Interface edits in a minibinder against a DUF7448 domain-containing protein

Target, from unclassified Caudoviricetes: MSDLALSLLAESLIGKRVKSATTNSLTLDDGTVIELFESASDCCASAYGDWALADAVDLDAAITAVDLTSEEHEDYDSHYTTGELRIMHNQNPIALGDLYANSGNGGYYYSVLSVKVHLPTGGSIQTELISS

Starting binder, 72 residues: QSALQRLYTQLARRKLRNFRRRLSAFIRARRAGDGDDAIRRALRLALSALRDLLHFLERFRRRFPGFDFAQI

Predicted complex (target, then binder):
Amino acid sequence: MSDLALSLLAESLIGKRVKSATTNSLTLDDGTVIELFESASDCCASAYGDWALADAVDLDAAITAVDLTSEEHEDYDSHYTTGELRIMHNQNPIALGDLYANSGNGGYYYSVLSVKVHLPTGGSIQTELISS
Amino acid sequence: QSALQRLYTQLARRKLRNFRRRLSAFIRARRAGDGDDAIRRALRLALSALRDLLHFLERFRRRFPGFDFAQI
Repeated sequence: MSDLALSLLAESLIGKRVKSATTNSLTLDDGTVIELFESASDCCASAYGDWALADAVDLDAAITAVDLTSEEHEDYDSHYTTGELRIMHNQNPIALGDLYANSGNGGYYYSVLSVKVHLPTGGSIQTELISS
Repeated sequence: QSALQRLYTQLARRKLRNFRRRLSAFIRARRAGDGDDAIRRALRLALSALRDLLHFLERFRRRFPGFDFAQI
């Protein structure tokens, strides 16, 4: 993910508050929805994301930053990337997106996990987070 | 226990539940005599969930090396 893409993602979220999550969607108090989804896959490869939320009392805190880290892994016959999309209030994570993308059988294929931000105004922002 | 560790714990428990759900679905499909394609799909989903869980637990262990995974 480029620095510009991360900055645009963060700009769309800063100042808002996290309200709830489902499996791969995070909803903010203004109706913004942040979806983690497989945007591409080949053969038997797959990518997915999973949101965790802080306790309800900690969610009464405005988003101040969005961070992304990722790591590539190589095992015997697999290649995959893991990542972490952190929704921050200052130094405290208030939501954590766990990111995973694998390269399928033998490590030969690929998958891509992306984020889509559905704005309450009807527009959206989409960017790639990790690829295998 | 830090805020990040609590979030990791939440994720680990959810991934374990998801794996258990997928494994149960595979076992049920075999016992019911579902078609081969349905059984293979159920197995593929269970193995994917297991891989996700194991990869996450390894990251958890590296980030929080003193954590007691019996809590999961």

The site lies mostly on the target's strands. Binder helix 1 lays Leu4, Leu7 and Leu11 across a hydrophobic patch formed by target Ala52, Leu53, Pro93 and Leu96, while helix 2 meets target Tyr48, Tyr80 and Tyr100. Basic binder side chains pair with target Asp50, Glu71, Glu84 and Asp98.

All structures and binding effects here are computed, not measured, and may be mistaken. Each step edits the reference, meaning the best design so far, initially the starting binder.

1. A3L/L11Q/D52M on the binder: predicted binding far down against the reference. Binder Leu11 normally rests against target Asp50, Ala52, Leu96 and Asp98, and a polar glutamine may suit that partly greasy spot poorly. The variant has no reliable placement, though, and the edits facing target Pro93 and Tyr48 could also matter.

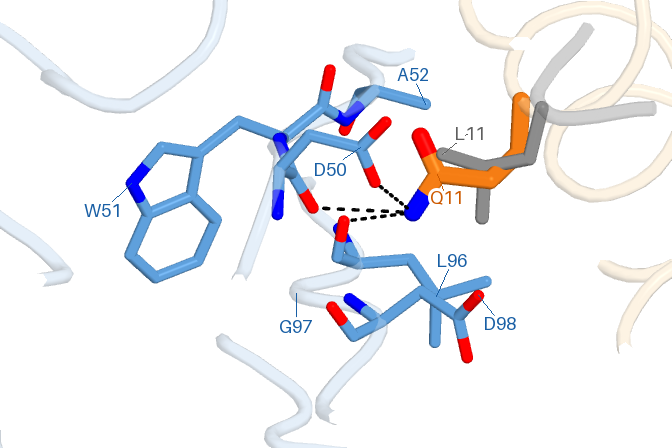
L11Q, with the old side chain gray, the new one orange, and target residues including Ala52, Leu96 and Asp98 blue. Throughout, dashed lines are the polar contacts of just the one model drawn; only those that persist from model to model count as bonds in the text.

2. Engineered into the reference, L11A/R51M/R59Y greatly loosens predicted binding. No dependable complex emerges. Alanine would fill less of binder Leu11's space, methionine replaces an arginine lying on target Tyr100, and tyrosine cannot reproduce binder Arg59's salt bridge to target Asp98. Any of these could contribute.

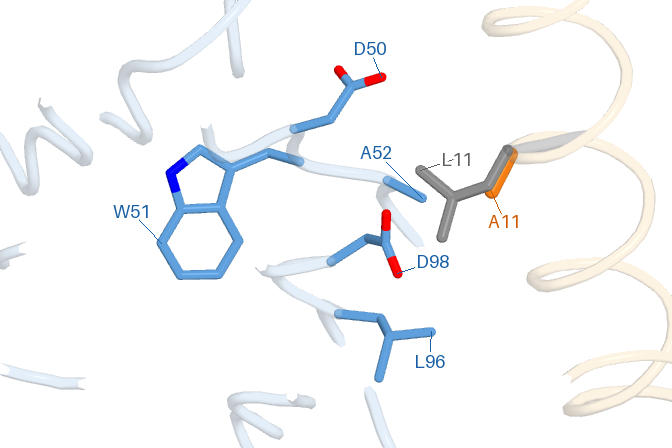
L11A, overlaid on the earlier pose beside target Ala52, Leu96 and Asp98.

3. According to the prediction, R14S/K15L/R62Y binds far worse than the reference. In the reference, Arg14 hydrogen-bonds to the backbone of target Trp51, Lys15 pairs with target Asp50 and Asp98, and Arg62 with target Glu71. Stripping positive charge from opposite this acidic surface may be why the variant finds no clear position.

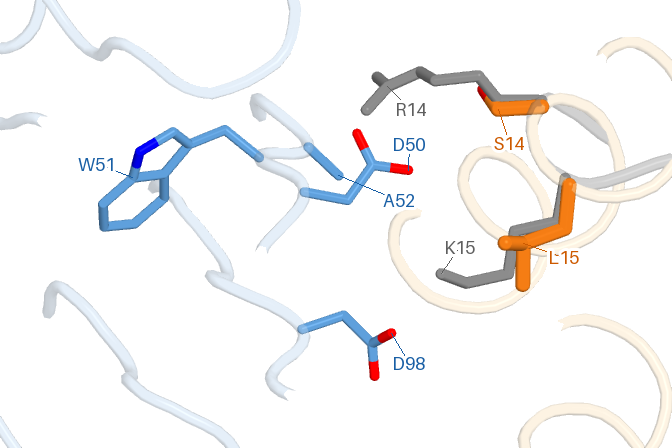
R14S/K15L, overlaid on the earlier pose near target Asp50, Trp51 and Asp98.

4. In the model, S48H/F56K appears to compromise binding severely. Binder Ser48 only grazes target Ser46 and Tyr48, while binder Phe56 lies against target Asp98. Histidine might be too bulky, or the lost ring might matter, but the variant's placement is too uncertain to tell.

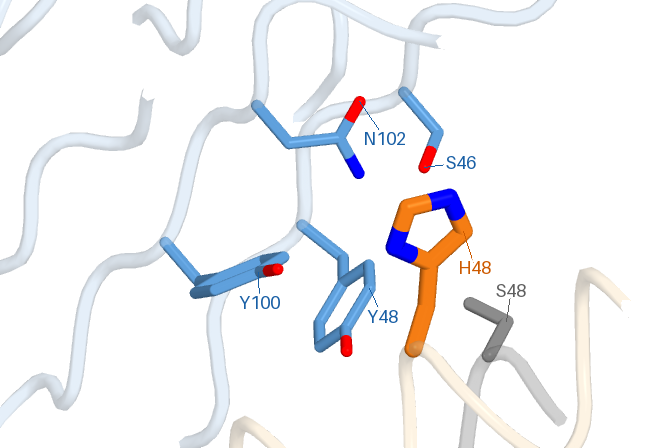
S48H beside target Ser46, Tyr48, Tyr100 and Asn102.

5. With R6E/F56L/R63V in place, the binder is predicted to underperform the reference. Its Glu6 brings negative charge close to target Asp55, its Leu56 hardly reaches target Asp98, and its Val63 gives up the salt bridge to target Glu84. Repulsion is a plausible contributor, and new salt bridges elsewhere apparently do not compensate.

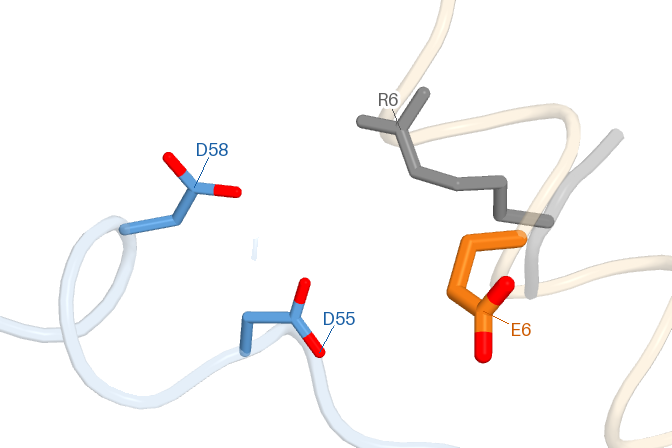
R6E beside target Asp55 and Asp58.

6. R14H/R59K/R62H on the binder: computed binding sharply down, with no trustworthy pose. The original arginines hydrogen-bond to the target backbone at Trp51 and Gly83 and pair with target Asp98 and Glu71. Histidine is shorter and mostly neutral, and lysine lacks arginine's broad hydrogen-bonding head, so these are probably poor stand-ins.

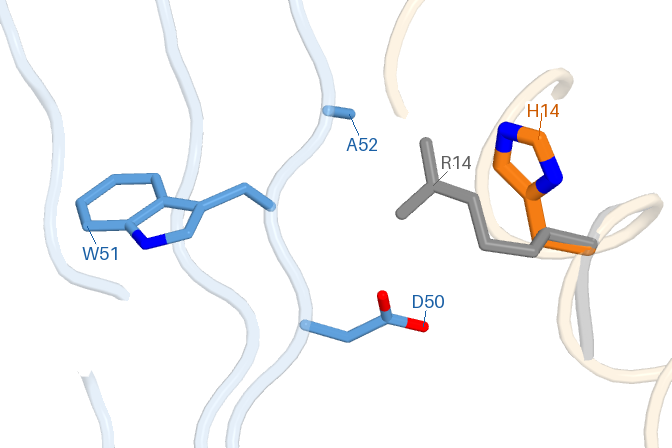
R14H, overlaid on the earlier pose by target Asp50, Trp51 and Ala52.

7. Built into the reference, L4Y/K15M/D52F loosens modelled binding drastically. The variant cannot be placed with confidence. Methionine cannot keep binder Lys15's salt bridges to target Asp50 and Asp98, and the new rings may fit poorly where binder Leu4 meets target Pro93 and Leu96 and binder Asp52 meets target Tyr48.

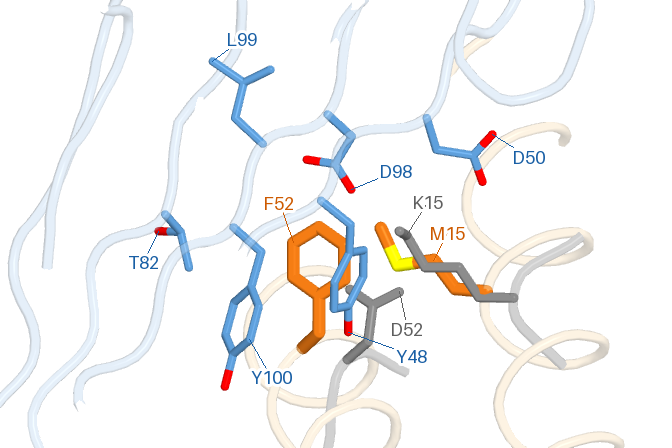
D52F/K15M among target Tyr48, Asp50, Asp98 and Tyr100.

8. According to the prediction, L7M/S48D/R62K binds better than the reference. Binder Met7 keeps leucine's partners and, being longer and more flexible, also reaches target Ala54, Ile94 and Ala95. Binder Asp48 hydrogen-bonds to target Asn102, while binder Lys62 drops the salt bridge to target Glu71. Elsewhere, binder Arg6 pairs with target Asp55. No single edit can take the credit, and all three enter the new reference.

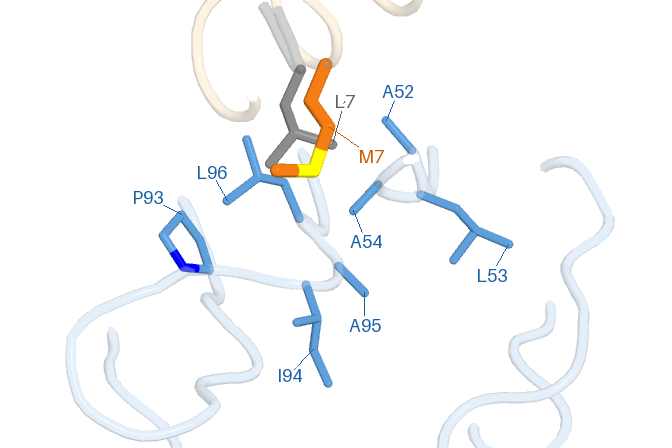
L7M against target Ala52 to Ala54 and Pro93 to Leu96.

9. In the model, D48S/K62R appears to compromise binding, so the reference stays. Binder Ser48 still hydrogen-bonds to target Asn102 and binder Arg62 only brushes target Glu71, so the contacts do not explain the drop. Since binder Met7 is retained, at least one of the two reverted positions seems to matter.

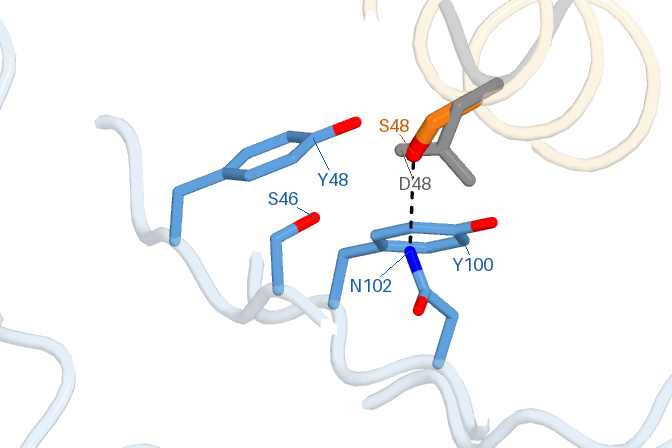
D48S near target Tyr48, Tyr100 and Asn102.

10. With R51L/F56R in place, the binder is predicted to roughly match the reference. Its Leu51 keeps the contact with target Tyr80. Its Arg56 pairs with target Glu84 and Asp98, but its Arg63 loses that same glutamate, so gains and losses may cancel. Neither edit is kept.

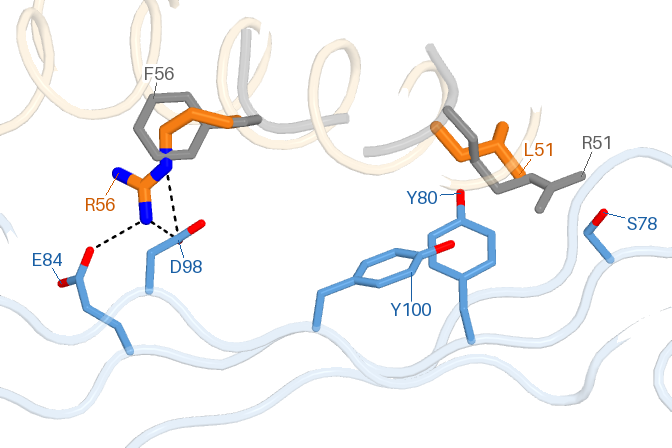
R51L/F56R with target Tyr80, Glu84, Asp98 and Tyr100.

11. D52I/F56L on the binder: predicted binding up against the reference. Binder Ile52 gives up aspartate's contacts with target Tyr48 but stays against target Tyr100, and no longer holds a negative charge near target Asp98. Binder Leu56 scarcely touches that aspartate, and binder Asp48 gains a hydrogen bond to target Tyr48. Relief of repulsion is a reasonable reading, though neither edit is isolated. Both carry forward.

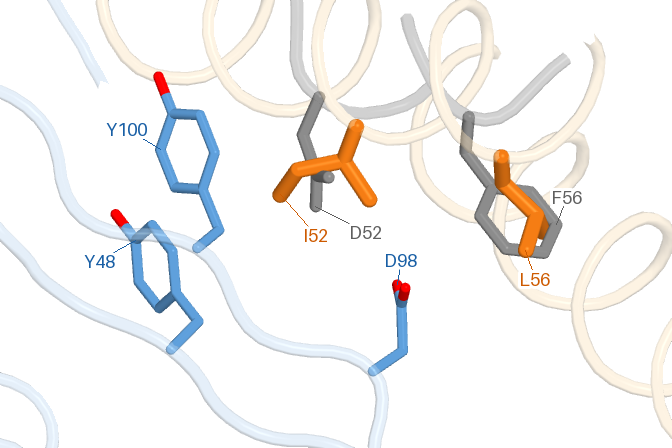
D52I/F56L beside target Tyr48, Asp98 and Tyr100.

12. Engineered into the reference, A3L/D48P/I52M greatly loosens predicted binding. Binder Leu3 gains packing against target Ala54 and Asp58, and binder Met52 against target Tyr48. However, proline erases binder Asp48's hydrogen bonds to target Tyr48, Tyr100 and Asn102 and may distort helix 2, which probably outweighs the added packing.

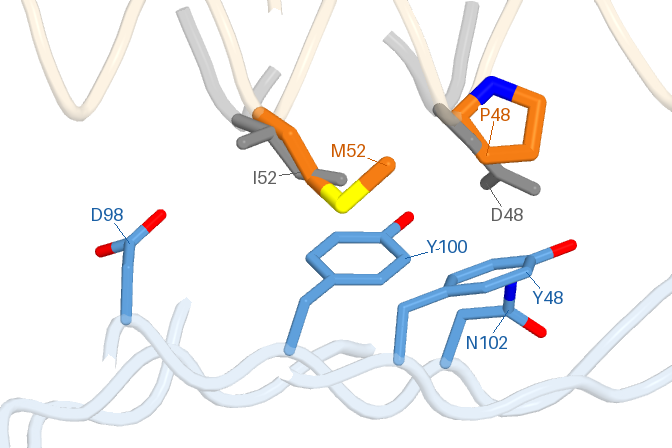
D48P/I52M by target Tyr48, Tyr100 and Asn102.

13. According to the prediction, M7L/A42R/R51H binds about as well as the reference. Binder Leu7 covers less of the hydrophobic patch, and binder Arg42 makes no lasting contact. Binder His51 loses arginine's links to target Asp75 and Ser78 but holds on to target Tyr80 and Tyr100. The extra reach of methionine and arginine therefore looks dispensable. The reference is unchanged.

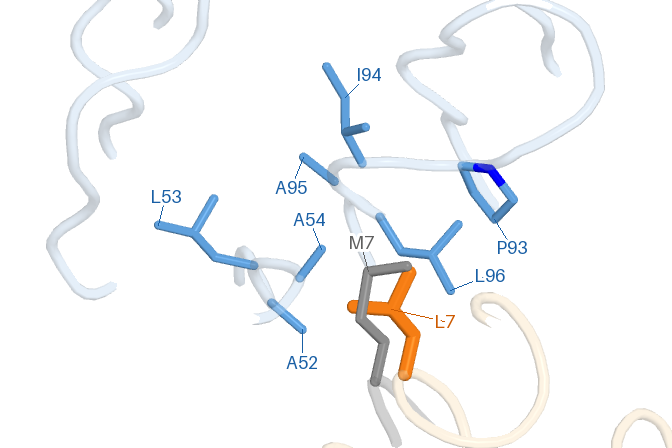
M7L against target Ala52 to Ala54 and Pro93 to Leu96.

14. In the model, D48P/I52G/R59Y appears to compromise binding heavily, leaving no credible pose. The edits remove binder Asp48's hydrogen-bonding group, binder Ile52's bulk against target Tyr100, and the charge that pairs with target Glu84 and Asp98. Proline and glycine a turn apart could also destabilize helix 2.

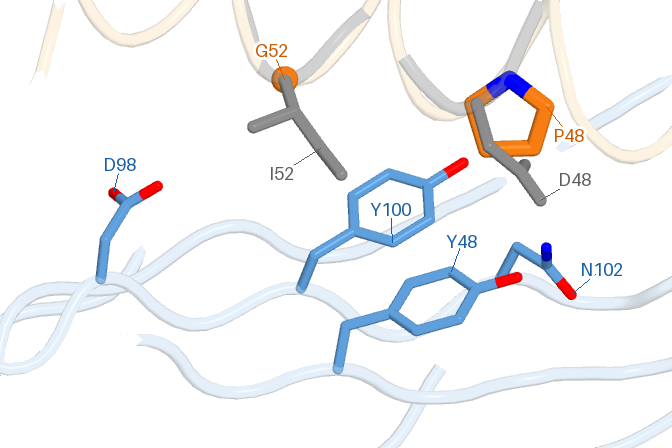
D48P/I52G, overlaid on the earlier pose near target Tyr48, Tyr100 and Asn102.

15. With Q10R/R14K in place, the binder is expected to fall far short of the reference. Binder Gln10 and Arg14 hydrogen-bond to the target backbone at Leu53 and Trp51 respectively, and the arginine also pairs with target Asp50. The variant has no settled position despite its extra positive charge, suggesting that side-chain geometry matters here.

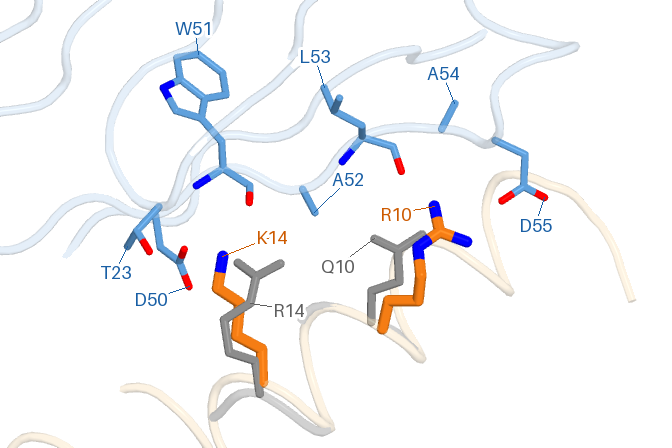
Q10R/R14K, overlaid on the earlier pose beside target Asp50, Trp51 and Leu53.

16. L54V/K62R/R63N on the binder: computed binding up against the reference. Binder Arg62 restores the salt bridge to target Glu71, and binder Asn63 hydrogen-bonds to target Arg86, which binder Leu4 and Tyr8 now also contact. A neutral amide plausibly suits that positive neighbour better than arginine does. Binder Val54 has no lasting target contact, and the individual contributions are unresolved. All three edits are kept.

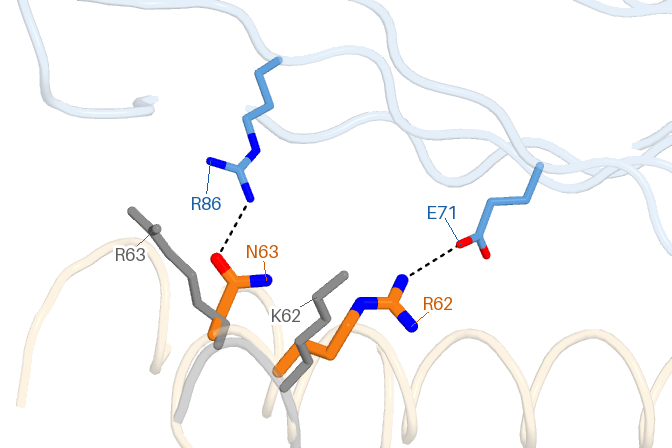
K62R/R63N with target Glu71 and Arg86.

17. Built into the reference, Q5E/R51H/I72L roughly preserves predicted binding. Binder positions 5 and 72 make no stable contact before or after. Binder His51 again keeps target Tyr80 and Tyr100 while losing target Asp75 and Ser78, suggesting that the last two add little. These edits are not adopted.

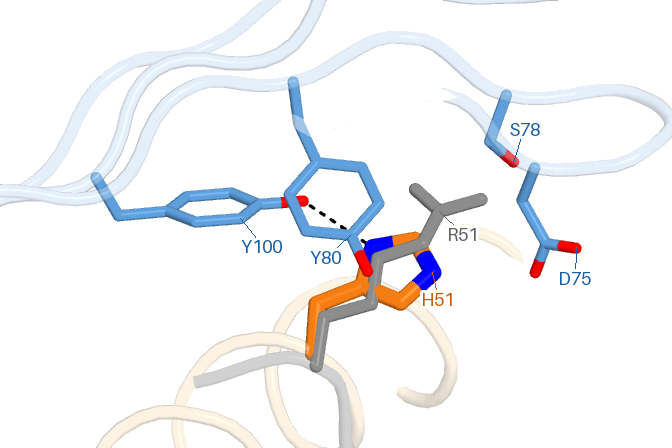
R51H among target Asp75, Ser78, Tyr80 and Tyr100.

18. According to the prediction, L4R/Q10E/R59E binds far worse than the reference. No convincing complex results. In the old pose, binder Glu59 would face its former partners, target Glu84 and Asp98, with a like charge, and binder Arg4 would put charge by target Arg86, Pro93 and Leu96. Glutamate also cannot donate binder Gln10's hydrogen bond to the target backbone. All three may hurt.

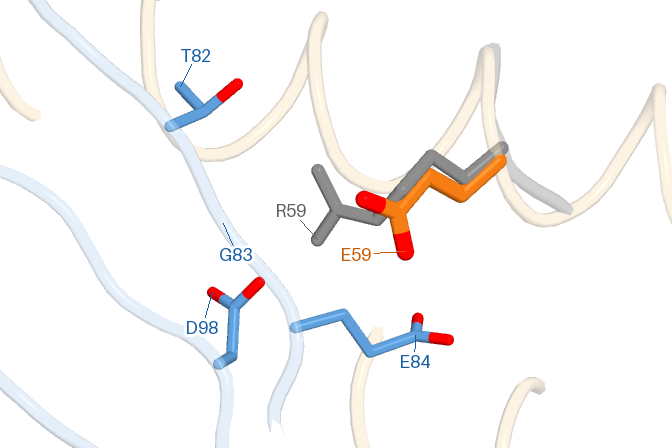
R59E, overlaid on the earlier pose near target Gly83, Glu84 and Asp98.

The best design overall comes from step 16 and is predicted to bind far better than the start. It carries L7M/S48D/D52I/L54V/F56L/R63N, with position 62 back at its original arginine.

Final binder: QSALQRMYTQLARRKLRNFRRRLSAFIRARRAGDGDDAIRRALRLALDALRILVHLLERFRRNFPGFDFAQI

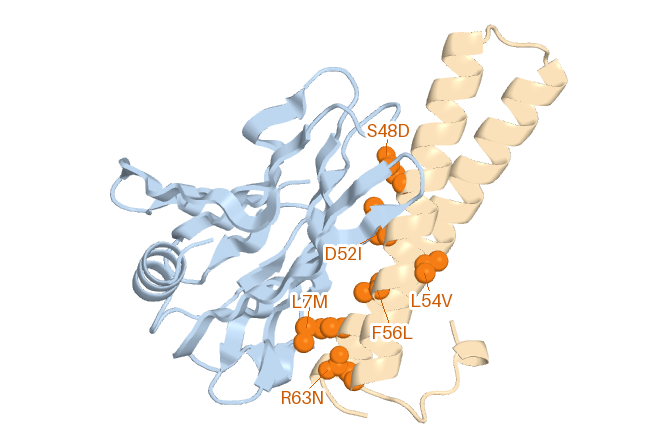
The final complex, with the target pale blue, the binder pale orange, and side chains that differ from the start as orange spheres.

So what does this target want? On binder helix 1, the predictions favor aliphatic side chains at 4, 7 and 11 over the patch around target Ala52, Pro93 and Leu96, with either methionine or leucine at 7. They also favor keeping binder Gln10 and Arg14 for hydrogen bonds to the target backbone, and binder Lys15 for target Asp50 and Asp98.

On helix 2, they favor aspartate at 48 to hydrogen-bond with target Tyr48, Tyr100 and Asn102, and isoleucine at 52 against target Tyr100. Arginines at 59 and 62 meet the target's acids, and a neutral polar residue at 63 suits target Arg86. Binder positions 51 and 56 look more tolerant.

Because the edits come in groups, these preferences are inferences. The predictions argue against acids at binder positions 6 and 59, polar or small replacements for the helix 1 leucines, proline or glycine within helix 2, and assuming that lysine or histidine can replace binder Arg14 or Arg59.